A nanobody against an acyl carrier protein

The binder covers a mostly helical surface of the acyl carrier protein from Corticibacter populi, where hydrophobic side chains lie among acidic ones and a loop offers polar groups for hydrogen bonding. All structures and binding effects here are model predictions, and experiments might show something different.

Target sequence: MTHEQQIRLIAAETMGVPVSEVSDDTQITDWRHMTIINDETCIALQINISASDAAQCRTVGDYIALVRGKR

Starting nanobody: QVQLQESGGGLVQAGGSLRLSCAASGIIISKLAPAWYRQTPGKQRERIAIILRIGYKFYVDSVKGRFTISRDDAKNTMYLQMNSLIPEDTAVYYCNLAVRTGNVREDFWGRGTQVTVSS

Residues are numbered sequentially along each chain, not by an antibody scheme. At the start, the binder's CDR2 lies across target Leu9, Ile10, Glu13, Glu40 and Ala44, while CDR3 reaches from target Asp39 to Ala51. Framework Arg47 hydrogen-bonds to the target backbone at Ile43 and Ala44. Each design makes replacements in the parent sequence, meaning the best binder so far.

The I50P, L52E and R100F design, set against the parent, is predicted to be a much weaker binder. In the parent, CDR2 Ile50 grazes target Ile43 and Leu52 rests on target Ala44. CDR3 Arg100 lies along target Cys42 and Ile43, forms a salt bridge with Asp39, and hydrogen-bonds to Asn48 and the Ile49 backbone. The variant cannot be placed reliably, but phenylalanine lacks arginine's polar groups, and glutamate probably suits this acidic surface poorly.

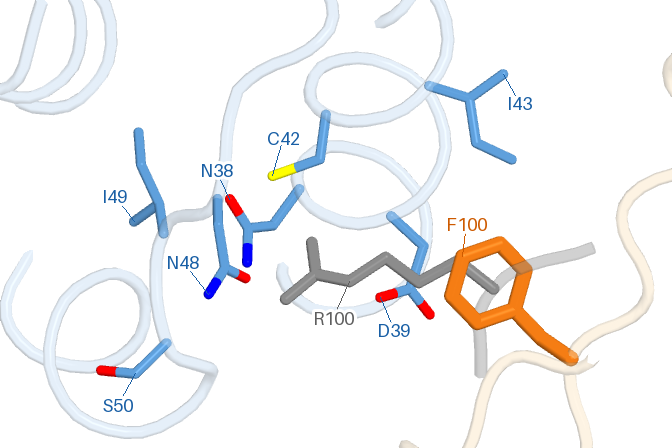
R100F is laid onto the parent's pose near target Asp39, Ile43 and Asn48, with the old side chain gray, the new one orange and target residues blue. Throughout, dashed lines are the polar contacts of just the one model drawn; the text goes by what most predictions agree on, which may be fewer bonds.

The L52F, F58P and R100S design is built from the same parent and is computed to be far weaker, with no dependable binding position. Proline removes the CDR2 ring that lay against target Met1 and Gln6 and may distort the backbone, while serine is probably too short for Arg100's polar contacts.

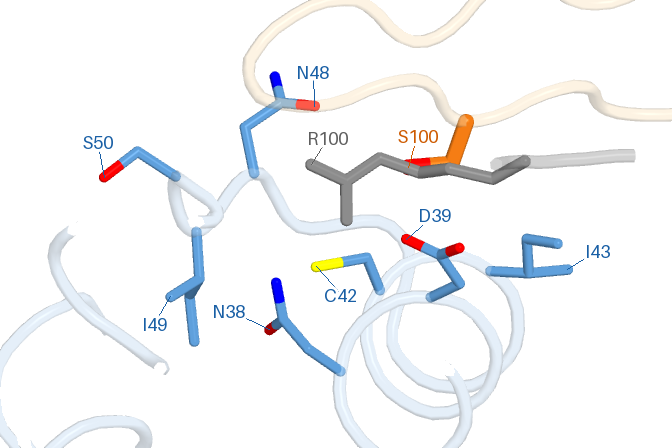
R100S is shown with target Asp39, Cys42, Ile43 and Asn48.

Against the target, L52F, F58V and A98V make for a much worse predicted binder. Its placement is uncertain even though binder Arg100 remains. Larger side chains replace Leu52, beside target Ala44, and CDR3 Ala98, which skims target Ile43. Crowding against that helix is plausible, as is a cost from losing the ring at 58.

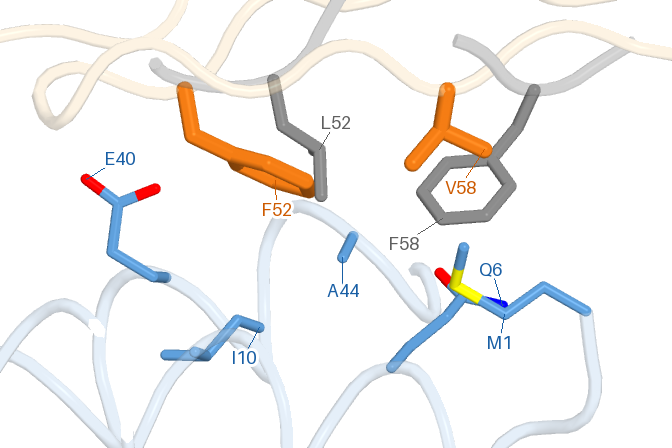
L52F and F58V are shown with target Met1, Gln6, Ile10, Glu40 and Ala44.

The expected consequence of I54W, T101K and R105W is greatly weakened binding. The parent's CDR2 Ile54 nestles among target Leu9, Ile10 and Glu13, whereas CDR3 Thr101 and Arg105 only brush target Asp39 and Ile43, respectively. Tryptophan may be too bulky at 54, though there is no trustworthy complex in which to check this.

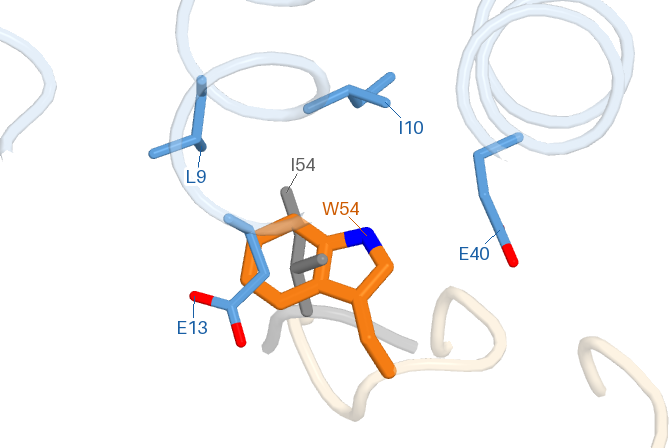
I54W is shown with target Leu9, Ile10, Glu13 and Glu40.

The R53G, T101N and N103Y design is modelled as roughly equivalent to the parent and is not carried forward. CDR2 position 53 trades its salt bridge with target Glu40 for a hydrogen bond from its backbone, and Asn101 stays marginal. In CDR3, Asn103 touched target Ser50 and hydrogen-bonded to the Ala51 backbone; Tyr103 instead leans on Ala51, while binder Gly102 gains a backbone bond to it. The new contacts may offset those lost.

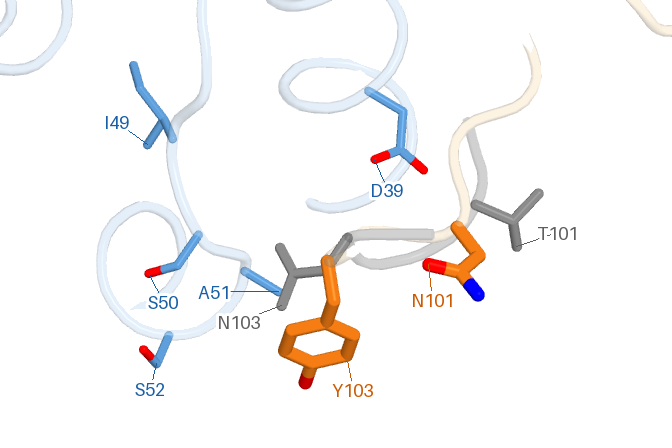
N103Y and T101N are shown with target Asp39, Ser50 and Ala51.

Built from the unchanged parent, the L52Y and R100Y design is by far the weaker in prediction and has no convincing pose. Tyrosine cannot reproduce the salt bridge to target Asp39, and a ring at 52 may be too large for leucine's place against target Ala44.

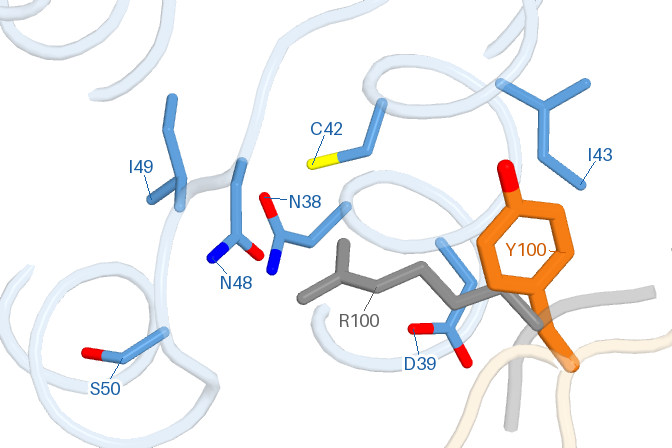
R100Y is laid onto the parent's pose near target Asp39, Ile43 and Asn48.

L52W, I54L and Y56L make for a much worse computed binder. The original CDR2 residues cover target Ala44, Leu9, Ile10 and Glu13, with binder Tyr56 on Leu9; the new contacts cannot be assigned. All three replacements are hydrophobic, which suggests that this patch selects for shape as well as nonpolar character.

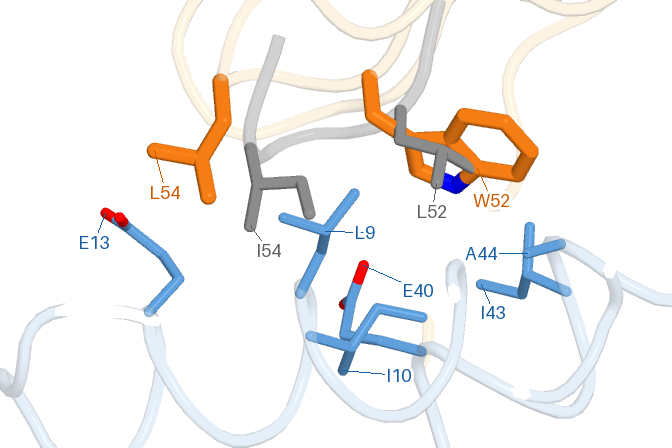
I54L and L52W are laid onto the parent's pose near target Ile10, Glu13 and Ala44.

The predicted consequence of F58I, V99A and T101R is strengthened binding, and this design becomes the parent sequence. Binder position 58 moves from target Met1 and Gln6 to Ala44, a reasonable partner for isoleucine. In CDR3, position 99 still has no lasting contact, and 101 still only grazes target Asp39. Arginine's charge may help near that acid, but the contacts do not single out a cause.

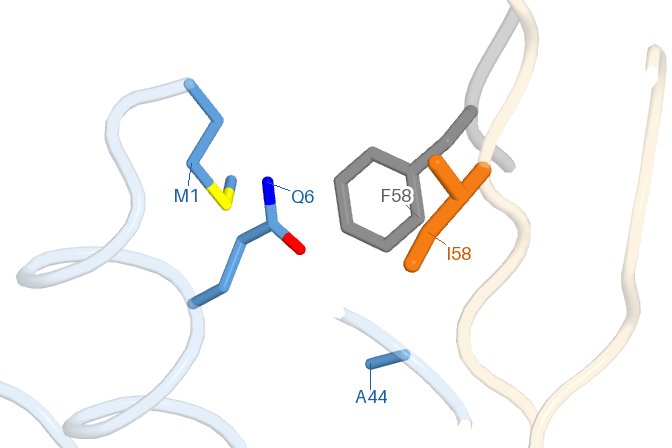
F58I is shown with target Met1, Gln6 and Ala44.

The Y56I and G102F design, set against this new parent, is predicted to be a much stronger binder and takes its place. Binder Tyr56 had shifted onto target Met1, whereas Ile56 fits against Leu9, Ile10 and Glu13. Binder Ile54 also gains contact with target Glu40. Phe102 loses glycine's backbone hydrogen bond to target Asp39 and finds no steady partner. Better hydrophobic packing at 56 is the likelier explanation, although neither replacement is tested alone.

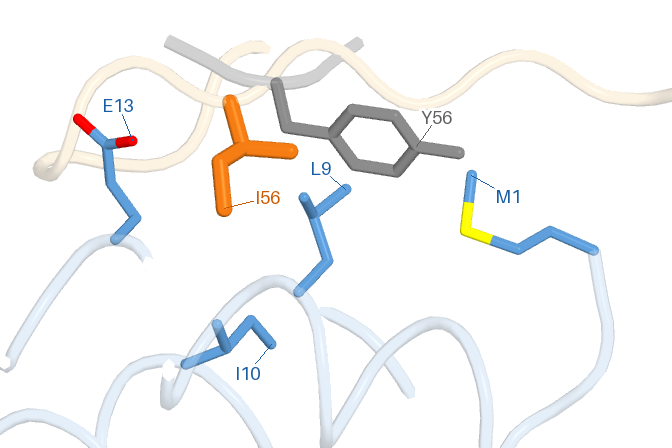
Y56I is shown with target Met1, Leu9, Ile10 and Glu13.

The I56T and R100N design, built from that parent, is expected to be much weaker. Thr56 keeps target Leu9 and Glu13 but loses Ile10. Asn100 holds none of arginine's contacts, and binder Asn103 loses its bond to target Ala51. Smaller side chains seem to loosen both loops at once.

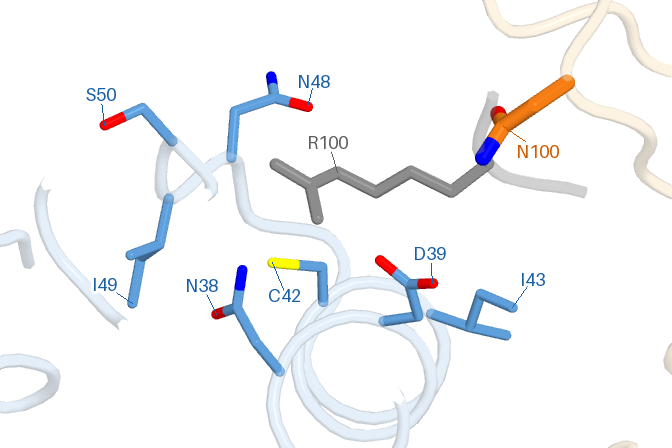
R100N is shown with target Asp39, Cys42, Ile43 and Asn48.

I54F, I58A and A98L make for a much worse modelled binder. Phe54 keeps target Glu13 but leaves Ile10 and Glu40 for Thr14 and Ile36, as though the ring cannot fit isoleucine's site. Ala58 scarcely reaches target Gln6, where Ile58 now sits in the parent. Leu98 does press on target Ile43, but binder Asn103 loses target Ser50 and Ala51. A new contact need not improve the whole interface.

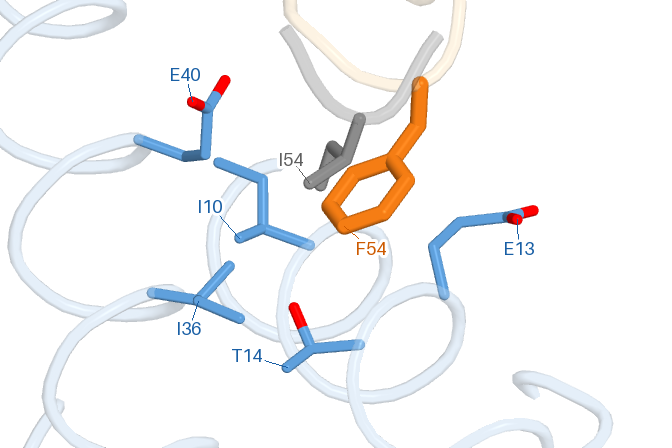
I54F is shown with target Ile10, Glu13, Thr14, Ile36 and Glu40.

The computed consequence of I56R and R100S is sharply weakened binding, with no reliable placement. Arginine brings a charge to where Ile56 met the nonpolar target Leu9 and Ile10, while serine removes the charge paired with target Asp39. Net charge is unchanged, so its location and the lost packing probably matter more.

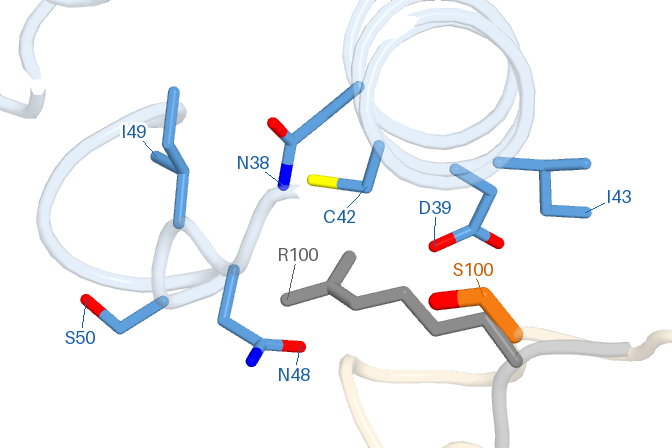
R100S is shown with target Asp39, Asn48 and Ile49.

The I54T and R100Q design, compared with the parent, is a weaker predicted binder. Thr54 keeps target Glu13 and Glu40 and adds a backbone hydrogen bond to the latter, but loses Ile10. Gln100 still lies on target Asp39 and Ile43, without arginine's salt bridge or hydrogen bonds. Binder Phe102 picks up target Thr35, while Asn103 loses its bond to target Ala51. These replacements appear to preserve only part of each original role.

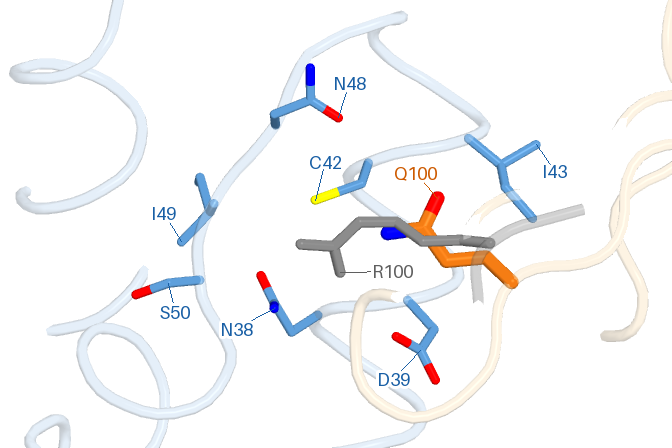
R100Q is shown with target Asp39, Ile43 and Asn48.

The I58F and A99S design is built from the same parent, is predicted to be the stronger binder, and becomes the new parent. Ile58 touched only target Gln6, whereas the restored phenylalanine spans Met1, Gln6 and Ala44. Ser99, like alanine, merely skims target Ile43. Broader coverage by the ring may explain the gain. The reverse replacement also belonged to an improved design, so either its companions supplied that benefit or the preference at 58 depends on its neighbours.

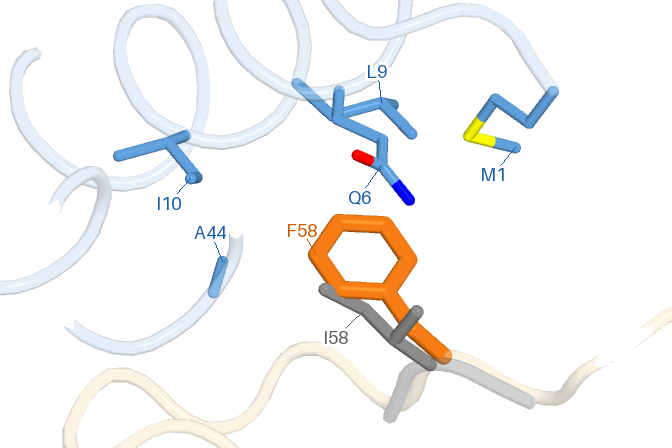
I58F is shown with target Met1, Gln6 and Ala44.

R100N, N103G and D107E make for an essentially unchanged binder in prediction, and the parent stays. Asn100 loses arginine's polar bonds but this time remains against target Asp39, Cys42 and Ile43. Gly103 leaves target Ser50 and Ala51 and bonds through its backbone to Asp39, while CDR3 position 107 stays out of contact. Elsewhere, binder Ala33 meets target Ile43, and binder Tyr37 and Arg105 hydrogen-bond to target Gln46 and the Cys42 backbone, respectively. These gains may compensate for losing Arg100.

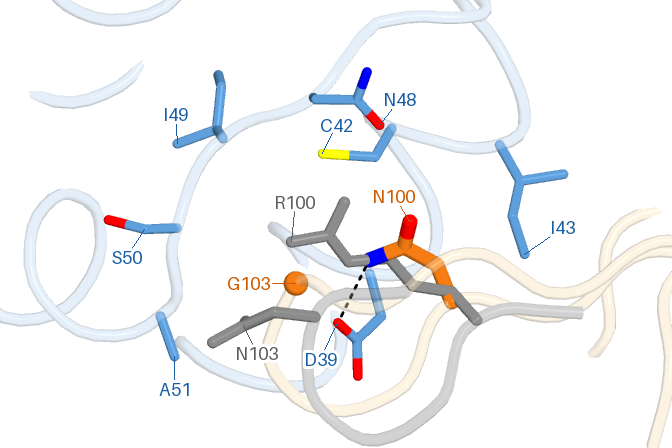
R100N and N103G are shown with target Asp39, Cys42, Ile43 and Ala51.

The expected consequence of F58L, A98P and S99G is weakened binding. Leu58 keeps target Gln6 and Ala44 but loses Met1, and positions 98 and 99 no longer brush target Ile43. Binder Arg100 also loses Ile43, and Asn103 its bond to target Ala51. Proline restricts a backbone and glycine loosens it, so together they may reshape CDR3.

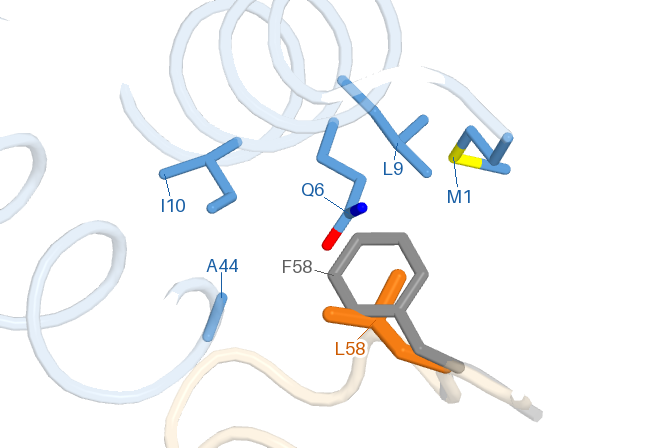
F58L is shown with target Met1, Gln6 and Ala44.

The best design overall is the one made by I58F and A99S. It differs from the start by Y56I, V99S, T101R and G102F and is predicted to bind far more strongly, through a confidently modelled interface.

Final sequence: QVQLQESGGGLVQAGGSLRLSCAASGIIISKLAPAWYRQTPGKQRERIAIILRIGIKFYVDSVKGRFTISRDDAKNTMYLQMNSLIPEDTAVYYCNLASRRFNVREDFWGRGTQVTVSS

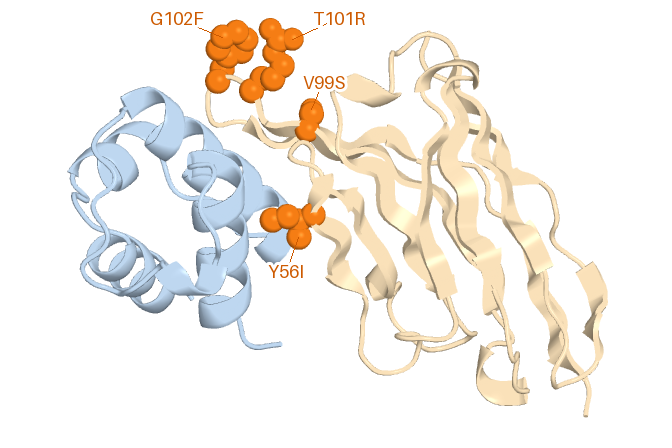
The final complex is shown with the target pale blue, the binder pale orange, and the Y56I, V99S, T101R and G102F side chains as orange spheres.

For this target, the predictions favor compact hydrophobic side chains in CDR2: Leu52, Ile54 and Ile56 gather around target Ile10, with the broader Phe58 covering target Met1, Gln6 and Ala44. Arginines supply polar anchors, with binder Arg47 bonding to the target backbone, Arg53 pairing with target Glu40, and Arg100 linking target Asp39 to Asn48 and Ile49. Binder Asn103 holds the edge at target Ala51. Arg47 is never varied, and Arg53, Arg100 and Asn103 are given up without predicted cost only where other contacts appear.

The predictions disfavor designs with aromatic rings at binder positions 52 or 54, an acid at 52, polar side chains at 54 or 56, small ones at 58, or prolines near the interface. Because every replacement comes with others, these are patterns across designs rather than isolated effects.